The starting design is an antibody Fv modelled against a bacterial DUF2200 domain-containing protein.

Target: MHRLFTMSFATIYPLYVQKVERKGHTREELNEVLEWLTGFDEAALERHIAAGTTVQELFEDAQLNPNASLITGVICGIRVEEIEDPLMQKIRYMDKLVDELARGKKMTSILRAA

Starting design: VH: QVQLQESGPGLVKPSETLSLTCTVSGFEVQFISFHWVRQAPGKGLEWLGVINSSGKANYNTPFTSRLTISVDTSKNQFSLKLSSVTAADTAVYYCARQLGSDLKRWGQGTLVTVSS VL: EIVLTQSPDFQSVTPKEKVTITCRASQSVHDSLHWYQQKPDQSPKLLIKHAIFSISGIPSRFSGSGSGTDFTLTINSLEAEDAATYYCQQASGGYLTFGQGTKLEIK

Predicted structure:
């Protein structure tokens, strides 16, 4: 089991906030991206942050956006579309979208549409 | 289910302070931005201001001297105070939750009438 | 301050017609333009976000287009229940603005 799977989302979320805010983006934009990917509403996202939900548990509870498979490109030295382990791929989808927001991609490009 | 509900007096006398509360249910307010928007009878939507989870507020320019928006995380509420009101401040007042750059969820609104 | 100007202010329309409402921004808002419907005595409801994205539960006859300064809300095959006022909205620098509104009435 990868160490990432048991990391608390409460630990990761503030790091994501810092990453996007440093580049002039907002927590509200981050939350929109996370809600799009996971299918959570604002109450569910808040609950997972507050409860210390692991990343594995987060994605077990999520209804992944059906367009998540349109997410491609490199994050952490790996092409996300080539990742074989489904849970690792979902984690890297999340990392990739947050990175795109931090880099100033348009929301219409980040939130994939078929 | 996430819900926003405005509450406060429906009638305020001229020159006094209009005070409203937005009660949030179904989640805690600590991570998101909340807005106040008003609508005078028969008129369009007018943005008043926003408060973020850290307590920083931005106000629409005409209201900067009269408007205060605050949050009380212990009560899961945020509030509006508008001082020195006149009949021009008669409106339906809405609270709304921001997601991204849009206002995803709105309260039902509460009518405030300014009249002697 | 970014000004949003809608056109038309008012339109009387027949059911099943295609309706087009425009919103013009005084400077570029990129794709950060959103559309709302407000029926009498109700709070506004989000119809379209980021100019083009549909909202779950909103009928497919509603669509949005545009970017930058010129945006369009389209209602294909208008229904009587679409009689409402429509607003565009943008956010910039922690400030929001709304268009003045477009009122649709059904004949």
């Amino acid at each position: 089991m990868h160490r990432l799977f048991t990391m608390s989302f409460a630990t990761i979320y503030p790091l994501y906030v810092q990453k996007v805010e440093r580049k002039g983006h907002t927590r509200e934009e981050l939350n929109e991206v996370l809600e799009w990917l996971t299918g959570f509403d604002e109450a569910a996202l808040e609950r997972h942050i507050a409860a210390g939900t692991t990343v594995q548990e987060l994605f077990e509870d999520a209804q992944l956006n059906p367009n998540a498979s349109l997410i491609t490109g490199v994050i952490c030295g790996i092409r996300v579309e080539e990742i074989e382990d489904p849970l690792m791929q979902k984690i890297r989808y999340m990392d990739k979208l947050v990175d795109e927001l931090a880099r100033g991609k348009k929301m219409t490009s980040i939130l994939r549409a078929a | 289910q996430v819900q926003l509900q405005e509450s406060g007096p429906g009638l305020v006398k001229p020159s006094e302070t209009l005070s409203l509360t937005c009660t949030v249910s179904g989640f805690e307010v600590q991570f998101i931005s909340f807005h106040w928007v008003r609508q005078a009878p028969g008129k369009g939507l007018e943005w008043l201001g926003v408060i973020n989870s850290s307590g920083k507020a931005n106000y629409n320019t005409p209201f900067t001297s009269r408007l205060t928006i605050s949050v009380d995380t212990s009560k899961n509420q945020f509030s509006l105070k508008l001082s020195s009101v006149t009949a021009a401040d008669t409106a339906v007042y809405y609270c709304a939750r921001q997601l991204g750059s849009d206002l995803k969820r709105w309260g039902q609104g509460t009518l405030v009438t300014v009249s002697s | 301050e970014i000004v949003l100007t809608q056109s038309p202010d008012f339109q009387s329309v027949t059911p099943k017609e295609k309706v087009t409402i425009t919103c013009r921004a005084s400077q570029s808002v990129h794709d950060s333009l959103h559309w709302y419907q407000q029926k009498p005595d109700q709070s506004p409801k989000l119809l379209i976000k980021h100019a083009i994205f549909s909202i779950s539960g909103i009928p497919s006859r509603f669509s949005g287009s545009g970017s930058g300064t010129d945006f369009t809300l389209t209602i294909n095959s208008l229904e009587a229940e679409d009689a409402a006022t429509y607003y565009c909205q943008q956010a910039s620098g922690g400030y929001l603005t709304f268009g003045q509104g477009t009122k649709l009435e059904i004949k």

The heavy chain (HC) lies across acidic target helices bearing Glu28, Glu32, Glu35, Glu42 and Glu46. The light chain (LC) shares target Glu32 and covers target Met107, Thr108 and Leu111. Numbering is sequential along each chain. All structures are computer-generated, and binding effects are predicted from them rather than measured. Each mutant is made from and compared with the baseline, the best design so far.

## Mutant 1

HC p.Gly26Thr replaces a CDR-H1 glycine that grazes target Ala43. In this binder, the change is predicted to reduce binding and is dropped. No reliable pose emerges, and so slight an original contact does not explain the loss.

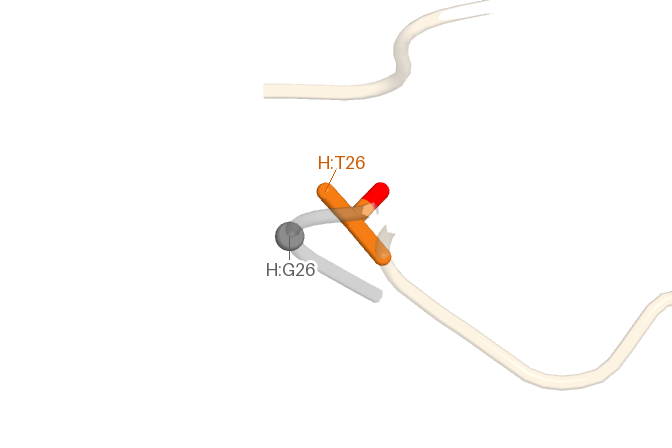
HC p.Gly26Thr, with the old residue gray and the new orange; target residues, blue in close-ups, are too distant to appear. These views use one predicted model apiece and draw its polar contacts as dashes; the description keeps to bonds found in a majority of the models.

## Mutant 2

HC p.Ser33Arg replaces a CDR-H1 serine hydrogen-bonded to target Glu28, and HC p.Arg97His a CDR-H3 arginine salt-bridged to target Glu42. The expectation is that the pair greatly weakens binding, so the baseline stands. The pose is uncertain; crowding at the serine site or a lost salt bridge could be responsible.

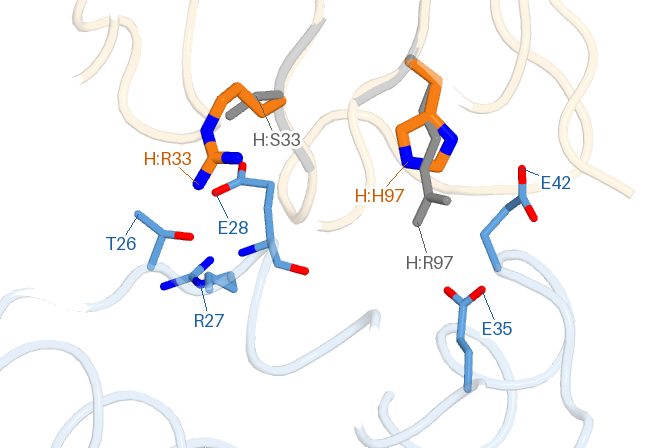
HC p.Ser33Arg and p.Arg97His, overlaid on the baseline pose, with target Glu28, Glu35 and Glu42.

## Mutant 3

HC p.Ser53Gly removes a CDR-H2 side chain at the edge of target Arg27. If it is introduced, binding is predicted to weaken sharply, and it is set aside. New contacts cannot be assigned, though glycine may loosen the loop.

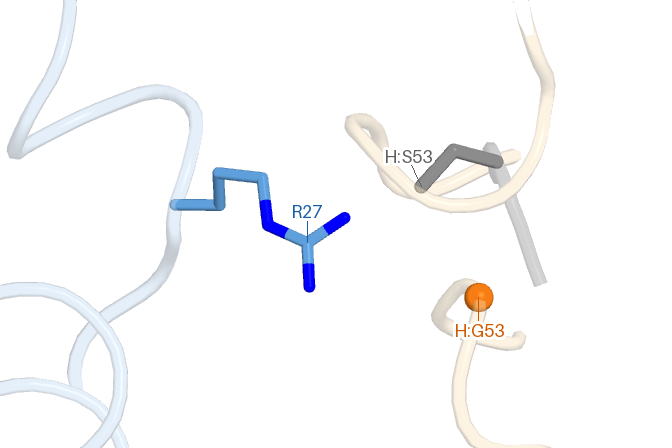
HC p.Ser53Gly beside target Arg27.

## Mutant 4

HC p.Arg105Tyr replaces another CDR-H3 arginine salt-bridged to target Glu42. In this binder, it greatly reduces predicted binding, so arginine stays. The complex is not reliably modelled, but losing a positive charge beside the glutamate is a plausible cause.

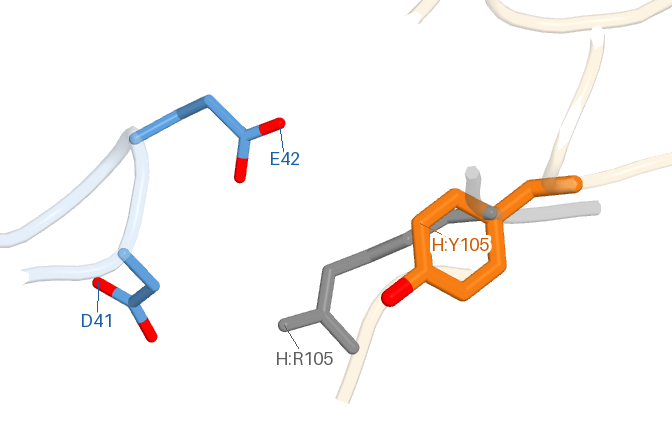
HC p.Arg105Tyr with target Asp41 and Glu42.

## Mutant 5

HC p.Phe27Asn replaces a CDR-H1 ring resting against target Glu42, Ala43 and Glu46, while HC p.Arg105His replaces a salt-bridge partner of Glu42. Together they are expected to weaken binding severely, and neither is kept. With no dependable pose, lost packing and lost charge both remain possible causes.

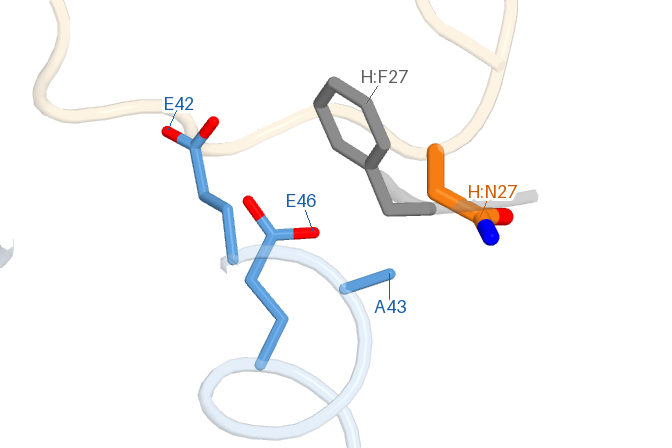
HC p.Phe27Asn with target Glu42, Ala43 and Glu46.

## Mutant 6

HC p.Glu28Ser and p.Ile32Ser both lie in CDR-H1. The glutamate contacts the like-charged target Glu46 and bonds to it through the backbone; the isoleucine brushes target Glu28 and Asn31. If both are introduced, predicted binding improves greatly, and this mutant becomes the baseline.

HC Ser28 keeps the backbone hydrogen bond, and HC Ser32 lightly touches target Glu28. Relief of charge repulsion is a likely contributor, although neither change is tested alone.

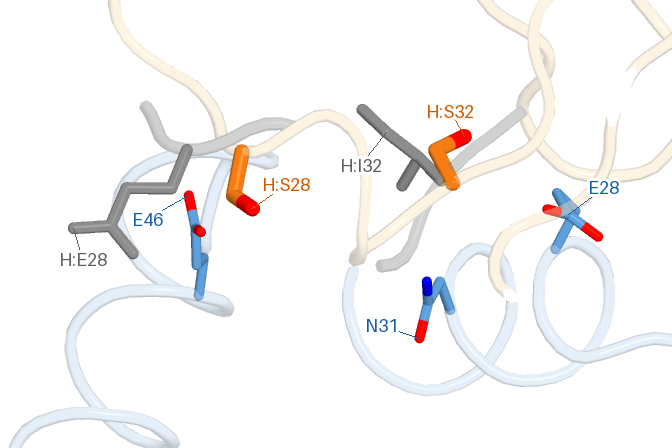
HC p.Glu28Ser and p.Ile32Ser with target Glu28, Asn31 and Glu46.

## Mutant 7

In CDR-H3, HC p.Leu99Val shortens a leucine lying against target Asn31, Glu32 and Glu35, and HC p.Lys104Asn replaces a lysine now just reaching target Glu35 and Glu42. In this binder, the pair sharply reduces computed binding and is dropped. Valine only skims Glu35, and asparagine makes no lasting contact, suggesting a loss of packing, charge attraction or both.

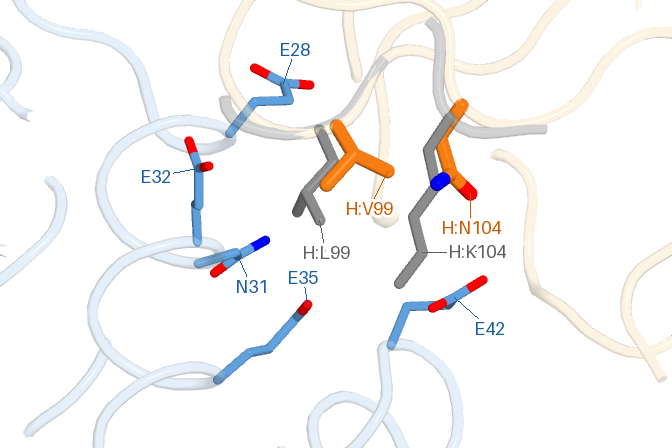
HC p.Leu99Val and p.Lys104Asn with target Asn31, Glu32, Glu35 and Glu42.

## Mutant 8

HC p.Phe31His replaces a CDR-H1 ring nestled against target Tyr13, Asn31, Leu45, Glu46 and Ile49; HC p.Ser53Asp replaces the serine bordering target Arg27. The expected result is much weaker binding, so the baseline stands.

Histidine touches target Arg27 and hydrogen-bonds to Glu46. Aspartate forms a salt bridge with Arg27 but approaches target Glu21. Lost hydrophobic contact or new repulsion may outweigh the added polar bonds.

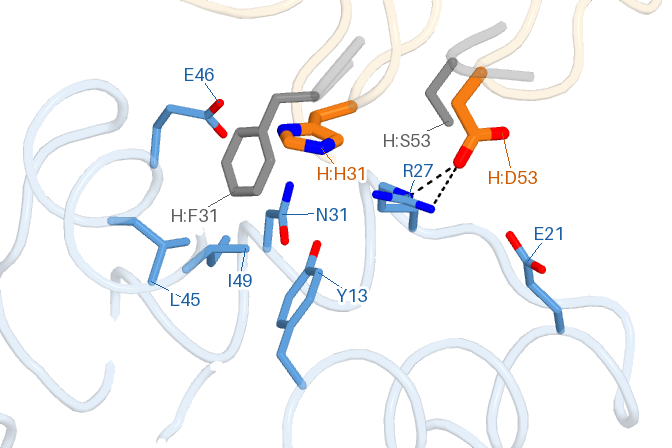
HC p.Phe31His and p.Ser53Asp with target Tyr13, Glu21, Arg27, Leu45, Glu46 and Ile49.

## Mutant 9

HC p.Ser32Arg enlarges a serine that grazes target Glu28, and HC p.Gly100Asn replaces a CDR-H3 glycine bonded to that residue backbone to backbone. If both are introduced, binding is predicted to weaken greatly, and neither is retained. The placement is unreliable; either larger side chain might obstruct this close approach.

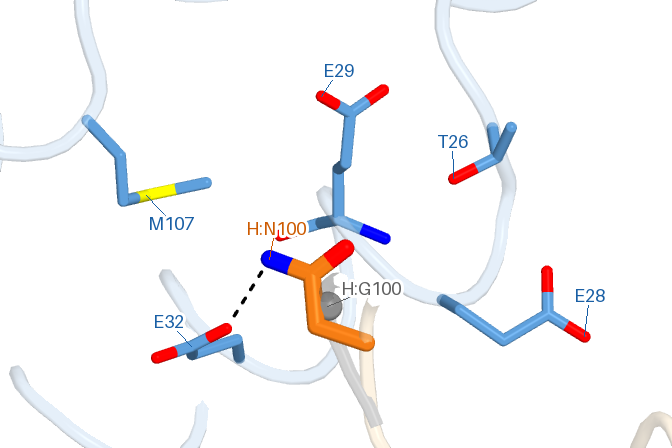
HC p.Gly100Asn with target Glu28, Glu29, Glu32 and Met107.

## Mutant 10

HC p.Gln30Asp alters a CDR-H1 residue whose backbone hydrogen-bonds to target Arg27. In this binder, it leaves predicted binding about the same, and the baseline is unchanged. The bond persists, probably because it needs no particular side chain, and the aspartate's proximity to target Glu46 has little apparent cost.

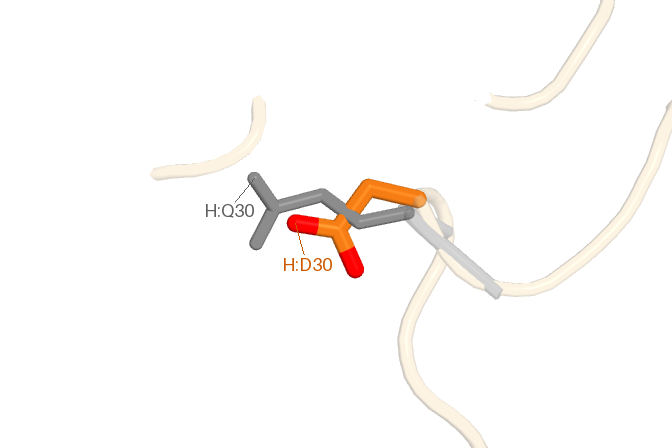
HC p.Gln30Asp, with no target residue near enough to draw.

## Mutant 11

HC p.Phe31Pro replaces the ring against target Tyr13, Leu45, Ile49 and their neighbours, while LC p.Lys49Val replaces a framework lysine salt-bridged to target Glu32. The expectation is far weaker binding, and both are dropped. No pose is trustworthy, but lost packing, a proline-constrained backbone or the missing charge could each contribute.

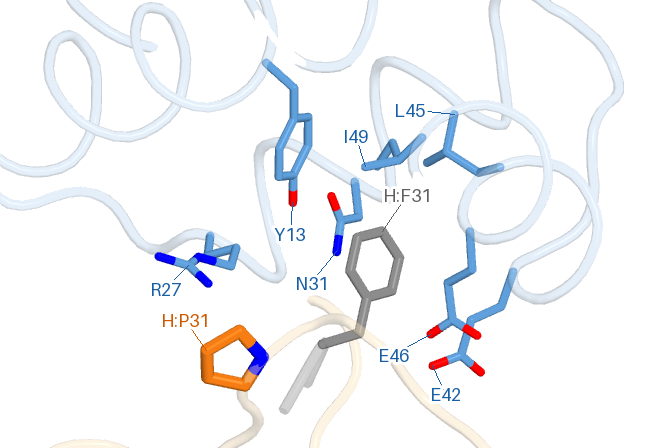
HC p.Phe31Pro with target Tyr13, Asn31, Leu45, Glu46 and Ile49.

## Mutant 12

HC p.Gln30Asp, at the backbone contact with target Arg27, is paired with LC p.His30Asp, at a CDR-L1 histidine without a stable target contact. If both are introduced, binding is predicted to improve, and both enter the baseline.

The Arg27 bond remains, LC Asp30 rests against target Lys106, and HC Phe27 gains contact with target Ala43. Because the HC change alone is about neutral, the LC change probably supplies the gain, perhaps through attraction to the lysine.

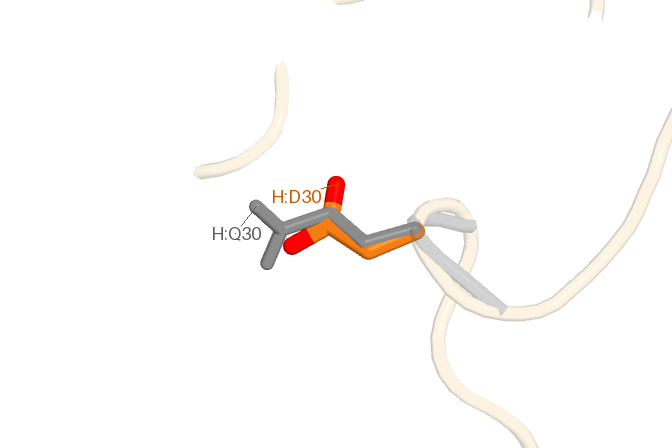
HC p.Gln30Asp, with no target residue within drawing range.

## Mutant 13

HC p.Gly100Arg replaces the glycine bonded to the backbone of target Glu28. In this binder, it strongly reduces predicted binding, so glycine stays. The new contacts are uncertain. Although arginine complements the surrounding acids, this site probably depends on glycine's small size or backbone freedom.

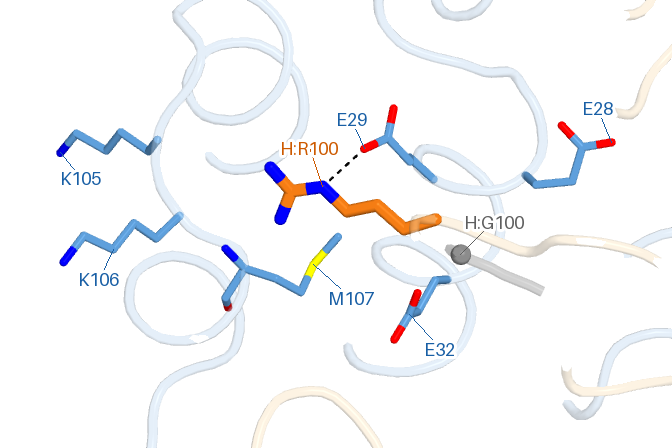
HC p.Gly100Arg with target Glu28, Glu29, Glu32, Lys106 and Met107.

## Mutant 14

HC p.Phe31Ser removes the ring, which in this baseline contacts target Glu46 and Ile49. The change is expected to weaken binding and is not kept. Serine hydrogen-bonds to Glu46 and HC Lys104 gains a salt bridge to target Glu42, while HC Phe27 loses target Ala43. Polar bonds seem a poor substitute for the ring's packing.

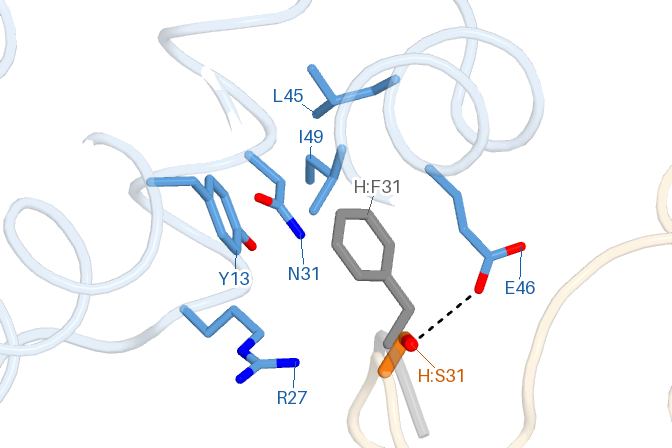
HC p.Phe31Ser with target Tyr13, Leu45, Glu46 and Ile49.

## Mutant 15

HC p.Gly26Ser alters the glycine grazing target Ala43, and LC p.Phe53Glu replaces a CDR-L2 ring covering target Thr108 and Leu111. If both are introduced, computed binding falls steeply, so the baseline stands. The pose is unresolved. A charge beside the leucine may be costly, but mutant 1 suggests the glycine could matter too.

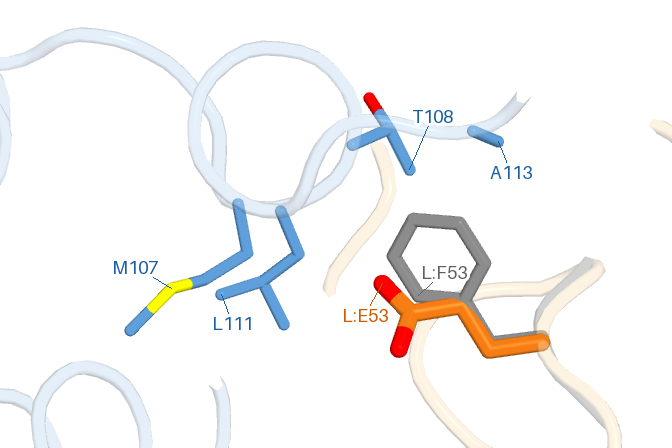
LC p.Phe53Glu, overlaid on the baseline pose, with target Met107, Thr108, Leu111 and Ala113.

## Mutant 16

HC p.Phe27Ile replaces the ring against target Glu42 and Ala43. LC p.His50Asn replaces a CDR-L2 histidine that hydrogen-bonds to target Glu32 and touches target Met107. In this binder, the pair greatly reduces predicted binding and is dropped.

Isoleucine contacts target Glu46 instead, and asparagine retains only Met107. LC Asp31 gains a bond to the Met107 backbone, while LC Asp30 loses target Lys106. Contacts forfeited by either chain could explain the decline.

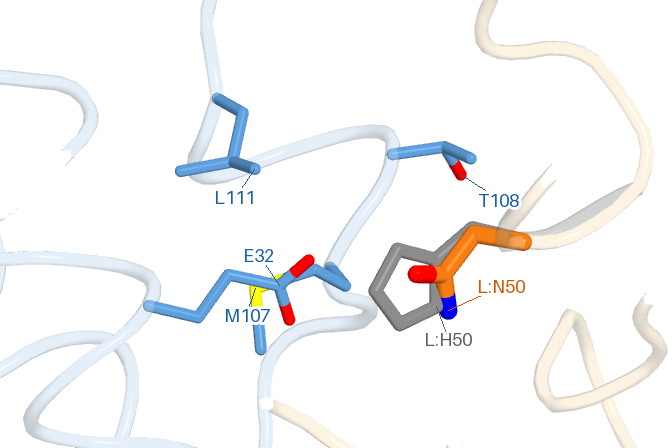
LC p.His50Asn with target Glu32, Met107, Thr108 and Leu111.

## Mutant 17

HC p.Asp102Tyr replaces a CDR-H3 aspartate close to the like-charged target Glu32. The expectation is that it strengthens binding, and it joins the baseline. Tyrosine lies against Glu32 and hydrogen-bonds to it, apparently turning repulsion into a favorable contact.

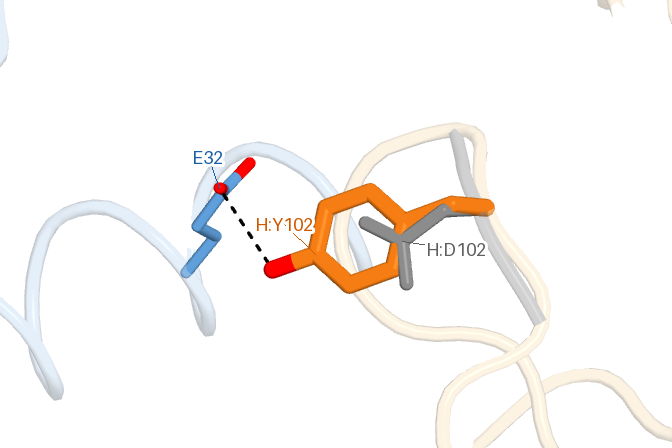
HC p.Asp102Tyr beside target Glu32.

## Mutant 18

HC p.Ser32Arg and p.Gly100Asn recur on the updated baseline, where the serine still grazes target Glu28 and the glycine bonds to its backbone. If both are introduced, binding is again predicted to weaken greatly, and neither is kept. No reliable pose results, consistent with limited room at one or both sites.

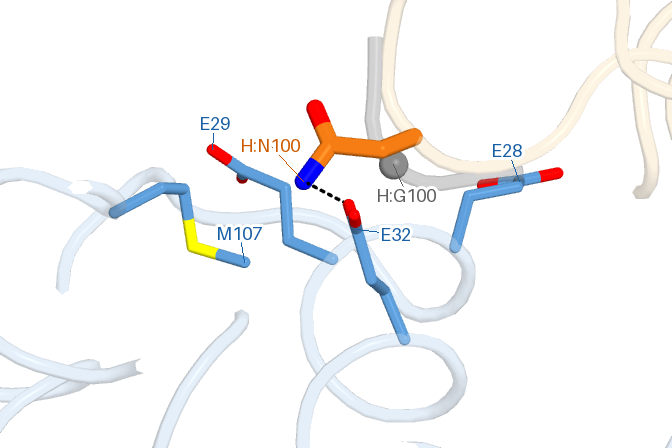
HC p.Gly100Asn with target Glu28, Glu29, Glu32 and Met107.

## Best design and target preferences

Mutant 17 is the best overall, with far better predicted binding than the start and a confidently modelled interface. It carries HC p.Glu28Ser, p.Gln30Asp, p.Ile32Ser and p.Asp102Tyr, plus LC p.His30Asp.

Final design: VH: QVQLQESGPGLVKPSETLSLTCTVSGFSVDFSSFHWVRQAPGKGLEWLGVINSSGKANYNTPFTSRLTISVDTSKNQFSLKLSSVTAADTAVYYCARQLGSYLKRWGQGTLVTVSS VL: EIVLTQSPDFQSVTPKEKVTITCRASQSVDDSLHWYQQKPDQSPKLLIKHAIFSISGIPSRFSGSGSGTDFTLTINSLEAEDAATYYCQQASGGYLTFGQGTKLEIK

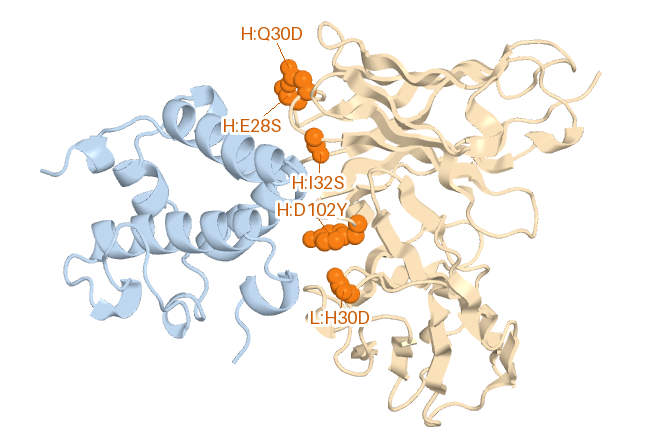
The final complex, with the target pale blue, the binder pale orange and side chains that differ from the start as orange spheres.

The predictions favor meeting the target's glutamates with positive charges or neutral hydrogen-bond donors. HC Arg97 and Arg105 pair with target Glu42, while HC Tyr102, LC Lys49 and LC His50 surround target Glu32. HC Ser33 bonds to target Glu28, and HC Ser28 to target Glu46. Acidic residues appear better suited to LC positions 30 and 31, near target Lys106 and Thr108, although LC Asp31 makes those contacts in the final model.

They also favor keeping bulky hydrophobic side chains at HC Phe27, Phe31 and Leu99 and at LC Phe53, though only Phe31 is changed on its own. HC Gly26 and Gly100 fare best as glycine, and HC Ser53 as the serine that ends up bonded to target Arg27. They argue against crowding target Glu28, placing acids directly against target glutamates, removing the arginines at target Glu42, or trading hydrophobic packing for an extra polar bond.